Q: Which surface of the target does this nanobody cover? The target is the proteic killer suppression protein from Chitinophagaceae.

Target: MEIVFKNQELEDIFRTGKETGKPRYGQVIVKAFVKTVIILKRAPNTMLLTKLRSLHFEALKHDLKGYHSVRVNDQYRLVFKVVKKGLKVRIMVETIEIYSLEDYH

Starting nanobody: QLQLVETGGGLVKPGGSLRLSCVVSGFPVSLLNFAWVRQAPGKELEWVSSINPRRGSTYYEDSVKGRFTISTDNAKNTLYLQMSSLKPEDTAVYYCAKAFGFKGDFAYWGQGTQVTVSS

Computed backbone of the complex, before any changes:
């Protein structure tokens, strides 16, 4: 799936593999985050995500309706929107818009 | 981008109450973890309270437990700190911040709001 970042800090981490400035997540979480984004990028659609049980792919509710999350590790989840776009010749593609990486506690 | 703006500070007598507000822009307030942090004149930053809105988990520094309440209003996209039984030692500039773990790492600070507790 196509990946679009709505969070500049997470985009920079994904592109470089490291945090710039003061560490906020730590190297273990950063590596897990990058691996998780690569899984989303390689997946053809969100239906595949539902079959990857270790991701714990779920829709968020109420005031977060339209947002989804996947597990990065025991502590953090990646929060994103799924947007369907029309491309040339009416091909619909699911796009992952990445918003945040949050402590699940 | 994430922006945080604190309001609601002021002068209050000991035993009084205030509610601080933190208006969140750029993200739904329920999507992120937040903290209130304070700095008294000439002192280090002190963590006061944290919230995970998705879990409803709230955490407090020992000296404010039972006196302060952290909350969110999703419709107004706002974080609150309800302060009661205020003491002179609560006098500080209060900041809201994005929290990156339990009480240790904070960013995207607002300008702060002054709380003064005095006779």
């Amino acid at each position: 799936m196509e990946i679009v970042f709505k969070n500049q800090e997470l985009e920079d981490i994904f592109r470089t593999g490291k945090e710039t400035g003061k560490p906020r997540y730590g190297q273990v979480i950063v590596k897990a985050f990058v691996k998780t984004v690569i899984i989303l990028k390689r997946a053809p659609n969100t239906m595949l995500l539902t079959k990857l049980r270790s991701l714990h792919f779920e829709a968020l509710k109420h005031d977060l309706k339209g947002y989804h999350s996947v597990r990065v590790n025991d502590q953090y989840r990646l929060v994103f929107k799924v947007v369907k776009k029309g491309l040339k010749v009416r091909i619909m593609v699911e796009t992952i818009e990445i918003y945040s990486l949050e402590d699940y506690h | 981008q994430l922006q945080l703006v604190e309001t609601g500070g002021g002068l209050v007598k000991p035993g009084g109450s205030l509610r601080l507000s933190c208006v969140v822009s750029g993200f739904p307030v329920s999507l992120l973890n937040f903290a209130w942090v304070r700095q008294a004149p000439g002192k280090e930053l002190e963590w006061v309270s944290s919230i995970n809105p998705r879990r409803g988990s709230t955490y407090y520094e020992d000296s404010v437990k039972g006196r302060f309440t952290i909350s969110t209003d999703n419709a107004k996209n706002t974080l609150y700190l309800q302060m009661s039984s205020l003491k002179p030692e609560d006098t500080a500039v209060y900041y809201c911040a994005k929290a990156f773990g339990f009480k240790g790492d904070f960013a995207y600070w607002g300008q702060g709001t002054q709380v003064t507790v005095s006779s």

A: It covers several strands, nearby loops and the C-terminal tail, a mix of hydrophobic and charged surface. All structures and outcomes here are computed, and none is measured. Numbering runs sequentially along each chain, not by an antibody scheme, and swaps are always in the binder.

Q: With the start as baseline, does Ser30Gly with Asn52Ser retain, exceed or fall short of its binding?

A: It is predicted to fall far short. In the baseline, Ser30 in CDR1 hydrogen-bonds to target Asp63, and Asn52 in CDR2 to the backbone of the target's tail, Asp103 to His105. The mutant has no reliable pose, but shorter residues may miss those partners.

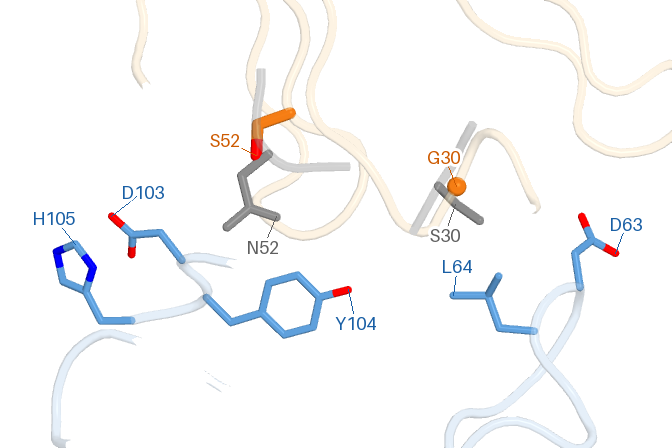
Asn52Ser and Ser30Gly near target Asp63 and Asp103 to His105, with old side chains gray, new ones orange and target residues blue. These views use one predicted model apiece and draw its polar contacts as dashes; some don't hold up in repeat predictions, and the text doesn't count them.

Q: Is the Leu31Ile, Asn33Lys mutant stronger or weaker than the baseline?

A: Weaker, by prediction. In CDR1, Leu31 rests against target Leu64, Tyr67 and Tyr99, while Asn33 bonds to target Glu102 and Asp103. A long lysine may fit poorly there, though the mutant's placement is uncertain.

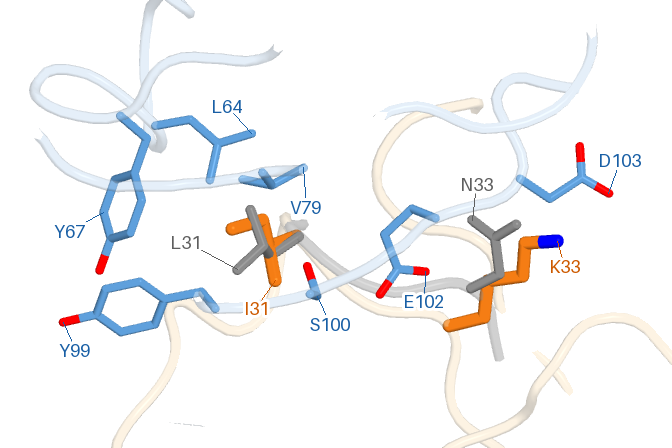
Leu31Ile and Asn33Lys near target Tyr67, Tyr99, Glu102 and Asp103.

Q: Do Arg54Leu and Asp105Asn push affinity up or down?

A: Sharply up in the predictions, making this the baseline. Arg54 in CDR2 lies against target Leu64 and Glu102; leucine reaches Leu60, Val79, Glu102 and Tyr104, a largely hydrophobic patch that plausibly suits it better. In CDR3, Asn105 trades a salt bridge with target Lys22 for a hydrogen bond to the backbone of target Arg24. Either swap could drive the gain.

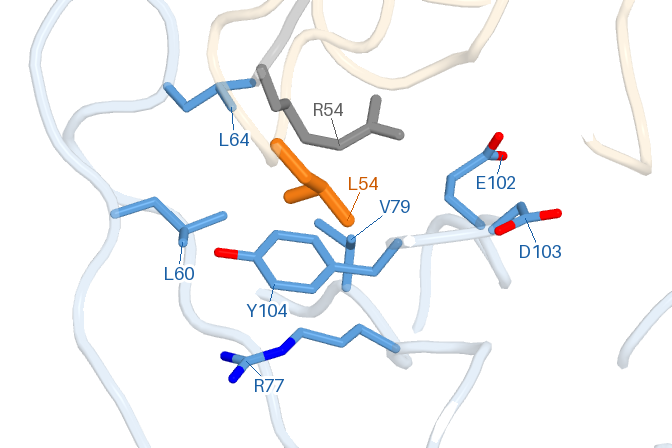
Arg54Leu among target Leu60, Val79, Glu102 and Tyr104.

Q: Can I order Phe27Asp, Leu31Phe, Phe100Glu and Tyr108Arg together without losing binding?

A: No, predicted binding drops steeply, with no dependable pose. The baseline's Phe27 and Leu31 cover target Tyr99, and its CDR3 residues Phe100 and Tyr108 lean on target Arg24. Turning three rings into charges probably sacrifices packing, and a bulkier residue 31 may crowd its site.

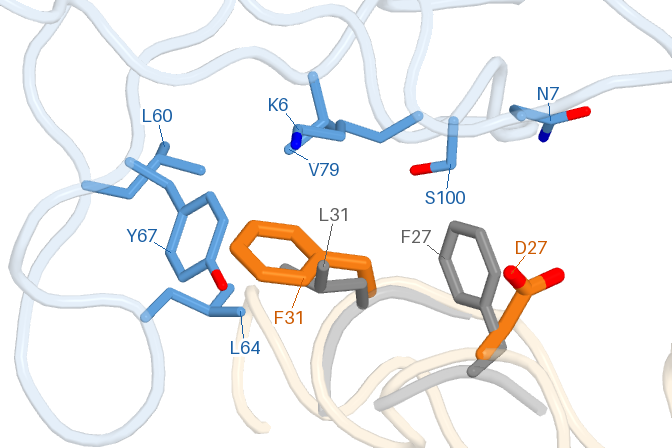
Leu31Phe and Phe27Asp, laid onto the earlier design's pose, near target Asn7, Tyr67 and Val79.

Q: Is the Asn105Asp, Tyr108Phe mutant stronger than the baseline?

A: No, it is modelled as much weaker. Asp105 loses the bond to target Arg24's backbone. Phe108 lacks the hydroxyl that presumably bonds to target Glu9, and keeps no stable contact. Both changes look conservative, yet each removes a CDR3 hydrogen bond.

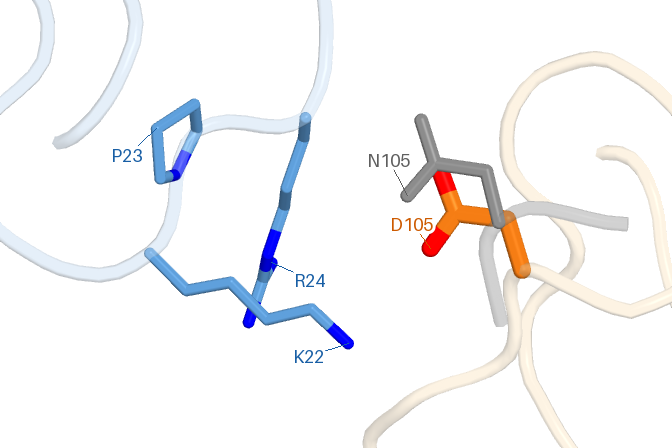
Asn105Asp beside target Lys22, Pro23 and Arg24.

Q: Does Leu32Val with Leu54Gly match, beat or trail the baseline?

A: It trails badly in predicted binding. Leu32 in CDR1 only grazes the target, whereas Leu54 sits against target Leu60 and Val79. Glycine would leave that patch bare, a plausible cause, although the mutant cannot be placed with confidence.

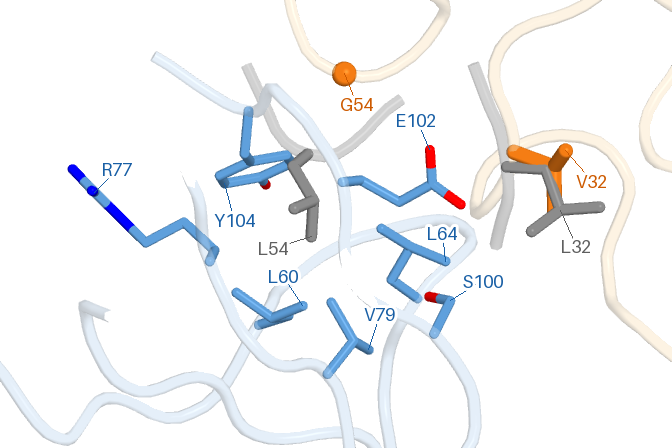
Leu54Gly and Leu32Val near target Leu60, Val79, Ser100 and Glu102.

Q: Is Arg55Lys with Ala107Glu stronger or weaker?

A: Weaker, as computed. Lys55 in CDR2 still lies along target Tyr104 and His105 but loses arginine's bonds to their backbone. Glu107 in CDR3 gains a salt bridge with target Arg24, which alanine hardly reaches, so an added charge pair is no guarantee of improvement.

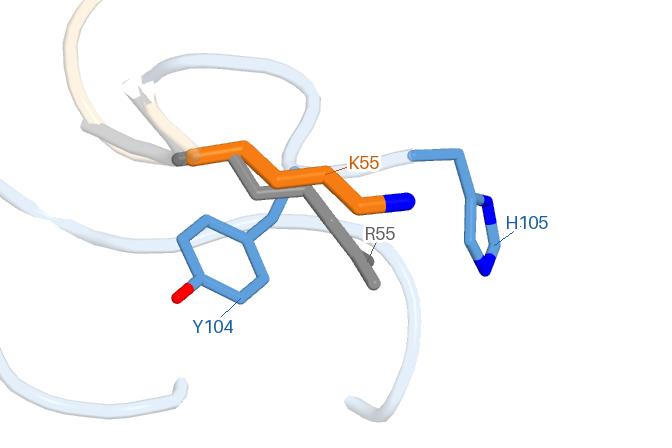
Arg55Lys beside target Tyr104 and His105.

Q: Which way do Leu31Arg and Tyr59Arg move affinity?

A: Far down, the predictions say, and no clear pose emerges. Leu31 nestles against target Tyr67 and Tyr99, where a charge is probably costly to bury. Tyr59 in CDR2 only brushes target His105, but its swap may contribute too.

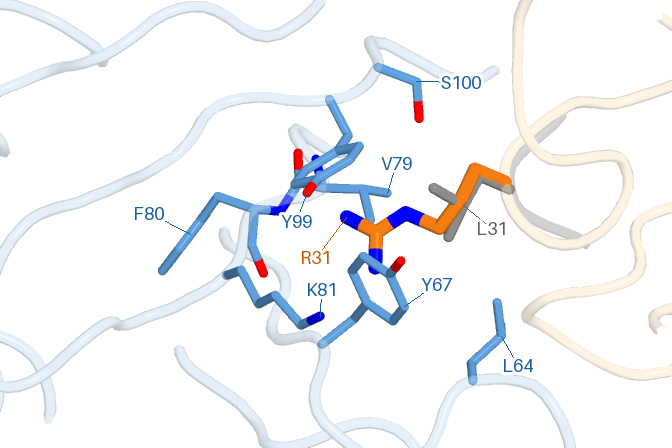
Leu31Arg, laid onto the earlier design's pose, near target Tyr67, Val79 and Tyr99.

Q: Is Leu54Ile with Phe102Pro safe to order?

A: No, binding is expected to drop. Ile54 keeps most of leucine's partners, exchanging target Leu60 for Leu64. In CDR3, Pro102 loses phenylalanine's contact with target His105 and its backbone bond to target Asp103. Proline's rigid backbone may suit this loop poorly.

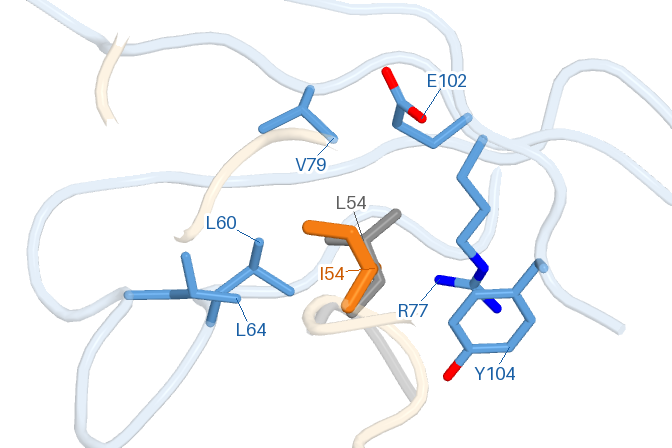
Leu54Ile among target Leu60, Leu64, Val79 and Tyr104.

Q: Does Leu54Arg with Lys98Arg make a stronger binder?

A: No, a far weaker one by prediction. Arg54 gains a salt bridge with target Glu102 but leaves Leu60 and Val79. Arg98 in CDR3 keeps lysine's bridge to that same glutamate, while binder Leu31 and Asn33 lose backbone bonds. The new polar contacts apparently cannot repay these losses.

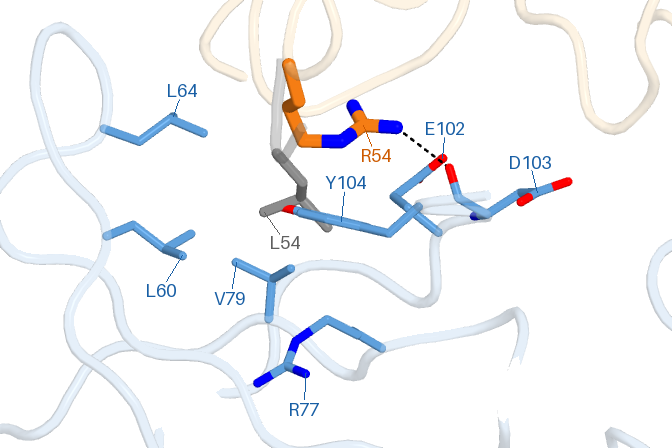
Leu54Arg near target Leu60, Val79, Glu102 and Asp103.

Q: Does Asn33Ser with Phe100Lys retain the baseline's binding, exceed it or fall short?

A: It falls far short in the modelling, without a trustworthy pose. Serine may be too short for Asn33's bond to target Asp103, and lysine lacks the ring that Phe100 sets against target Arg24 and Tyr25.

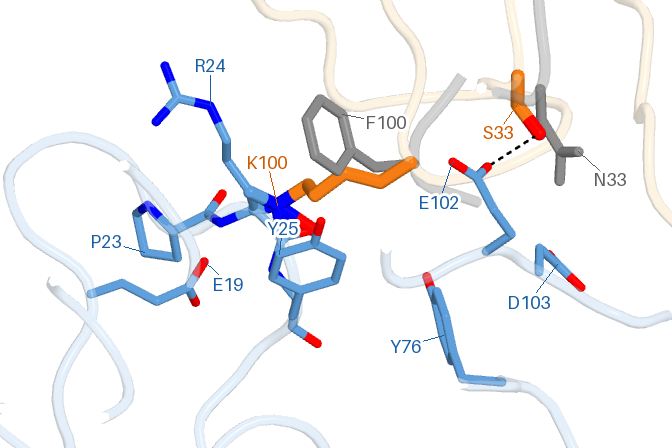
Phe100Lys and Asn33Ser near target Arg24, Tyr25, Glu102 and Asp103.

Q: Is the Asn33Met, Asn105Trp mutant stronger or weaker?

A: It is predicted to be weaker. Met33 keeps its backbone bond to target Glu102 but loses the bond to Asp103. Trp105 leans on target Lys22 instead of bonding to Arg24. One or both sites may prefer a small amide to bulk.

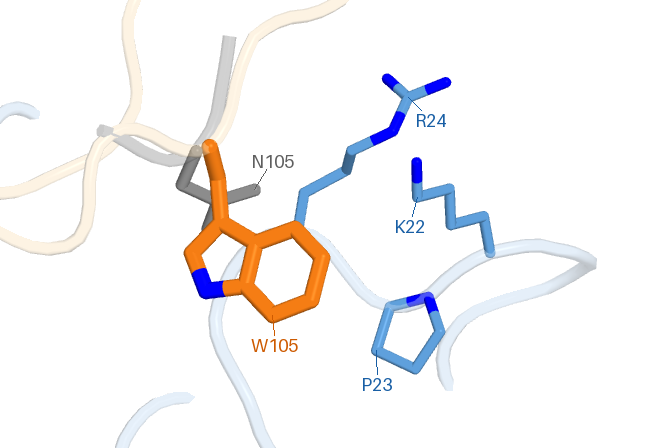
Asn105Trp beside target Lys22, Pro23 and Arg24.

Q: Do Tyr59Arg and Phe100Asn raise or lower affinity?

A: They greatly lower predicted affinity, leaving the pose unresolved. Asparagine probably cannot replace Phe100's broad contact with target Arg24 and Tyr25, though the effect of Arg59, near the target's tail, cannot be separated out.

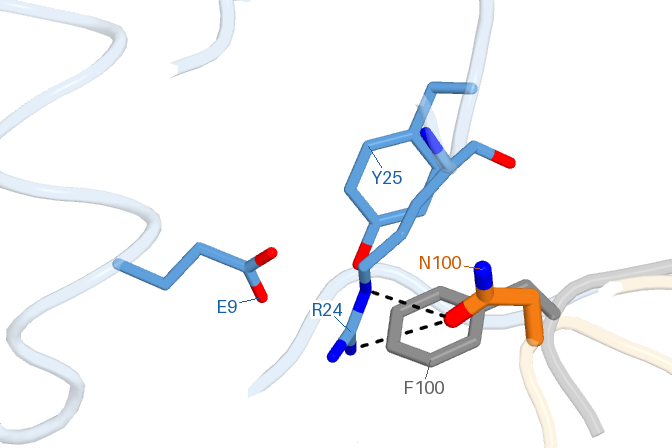
Phe100Asn near target Glu9, Arg24 and Tyr25.

Q: Can I order Arg55Gln with Tyr108Asp and keep binding?

A: No, a large loss is expected. Gln55 stays against the target's tail but loses the bond to its Tyr104. Asp108 forms a salt bridge with target Arg24, giving up tyrosine's packing there and its bond to target Glu9, apparently a poor exchange.

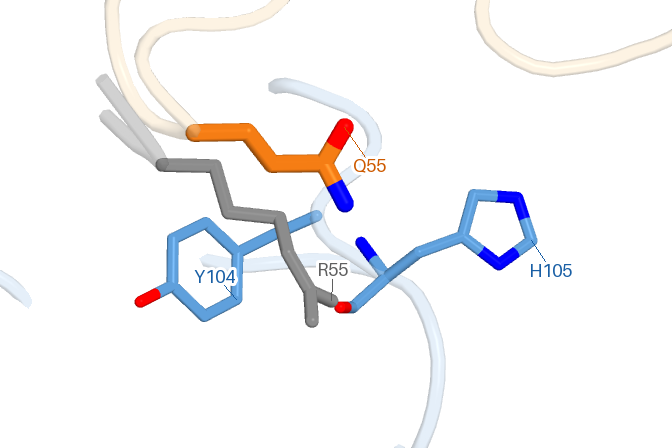
Arg55Gln beside target Tyr104 and His105.

Q: Is Leu31Ile with Leu54Ile stronger than the baseline?

A: Yes, it is predicted stronger and becomes the baseline. Ile31 keeps target Tyr67 and Tyr99 and adds Val79, which Ile54 gives up, while binder Pro28 gains contact with target Tyr67. The two isoleucines may share this patch better. Each swap also appears in an earlier, losing pair, casting suspicion on their partners, Asn33Lys and Phe102Pro.

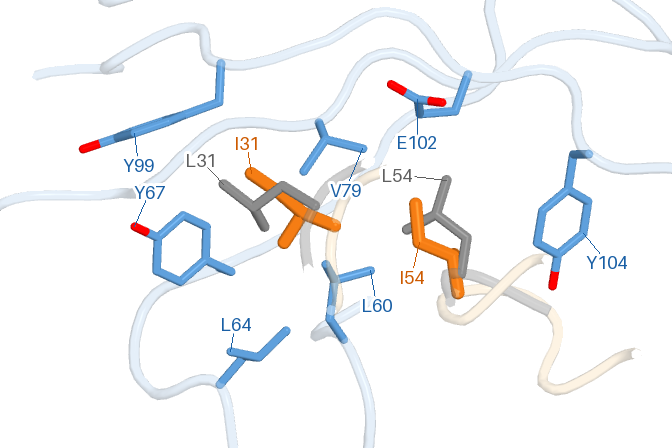
Leu31Ile and Leu54Ile among target Leu60, Tyr67, Val79 and Tyr99.

Q: Do Asn33Gln, Asn52Trp, Ala99Arg and Phe100Gln together match, exceed or trail that baseline?

A: They are predicted to trail it by a wide margin, with no settled pose. Binder Asn33 and Asn52 both bond to the backbone of target Asp103, and larger side chains may spoil that geometry. Gln100 has no ring to offer target Arg24 and Tyr25, and Arg99 adds bulk in CDR3 where alanine just skims target Glu102.

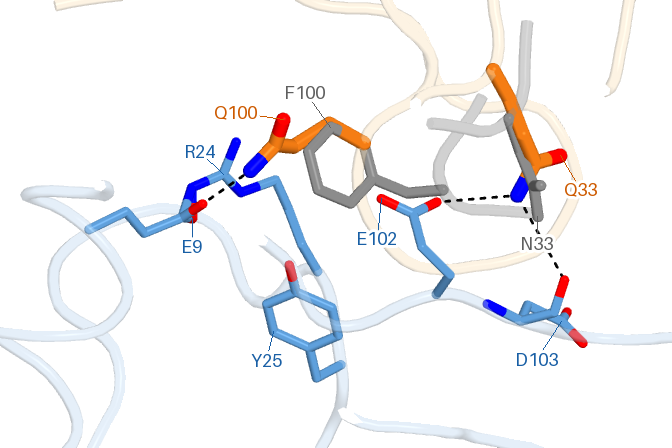
Phe100Gln and Asn33Gln near target Arg24, Tyr25, Glu102 and Asp103.

Q: Is the mutant with Ser30Gly, Ile54Leu, Arg55Lys and Phe100Tyr stronger or weaker?

A: Stronger in computed binding, and all four swaps carry forward. Tyr100 keeps the ring contacts with target Arg24 and Tyr25 and adds a hydrogen bond to Glu9, presumably through its hydroxyl. Leu54 regains target Val79, Lys55 stays against target Tyr104, and Gly30 nearly lets go of target Leu64. No single swap can claim the gain.

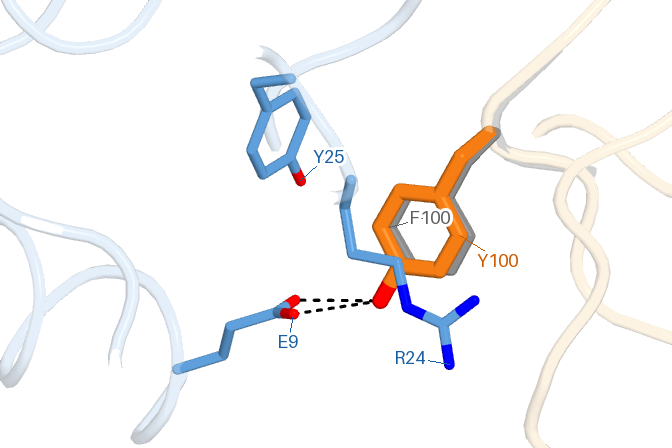
Phe100Tyr beside target Glu9, Arg24 and Tyr25.

Q: Do Lys98His and Ala107Asp move affinity up or down?

A: Steeply down, by prediction. His98 hydrogen-bonds to target Arg24 and Glu102 but lacks lysine's salt bridge to that glutamate. Asp107 gains a bridge to target Arg24, while binder Tyr100 loses its hold on target Glu9. The new charge pair seems too little to offset those losses.

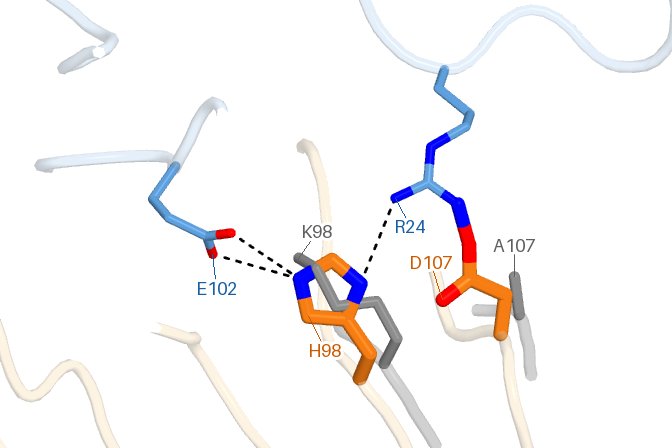
Lys98His and Ala107Asp near target Arg24 and Glu102.

Q: Which design is best overall?

A: The current baseline, predicted to bind far better than the start, with a confidently modelled interface. It differs from the start by Ser30Gly, Leu31Ile, Arg54Leu, Arg55Lys, Phe100Tyr and Asp105Asn.

Final nanobody: QLQLVETGGGLVKPGGSLRLSCVVSGFPVGILNFAWVRQAPGKELEWVSSINPLKGSTYYEDSVKGRFTISTDNAKNTLYLQMSSLKPEDTAVYYCAKAYGFKGNFAYWGQGTQVTVSS

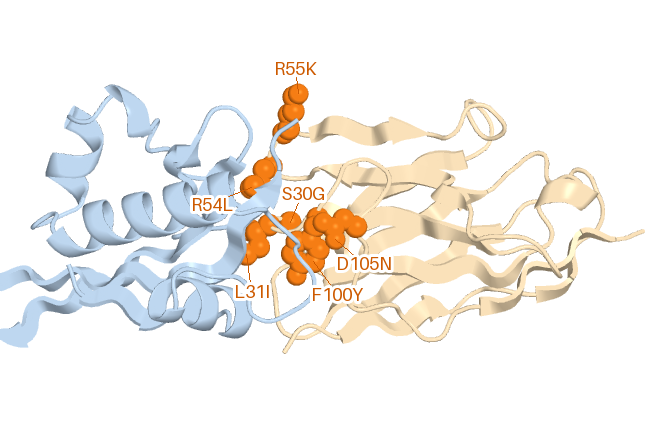
The whole final complex, with the target pale blue, the binder pale orange and side chains that differ from the start as orange spheres.

Q: What does this target want from a binder?

A: The predictions favor medium-sized aliphatic residues at binder positions 31 and 54, covering target Leu60, Tyr67, Val79 and Tyr99, and an aromatic ring at binder position 100 against target Arg24 and Tyr25, where tyrosine also reaches Glu9. Among the binder's polar residues, they favor Asn33 and Asn52 bonding to the backbone of the target's tail, Lys98 pairing with target Glu102, and Asn105 bonding to target Arg24.

Because the swaps come in groups, each preference is an inference. Still, the predictions argue against charges at binder positions 31 and 54, losing the ring at 100, proline at 102, and replacing Asn33 or Tyr108. Acids at binder positions 107 or 108 do pair with target Arg24, yet every mutant carrying one is predicted to bind more weakly.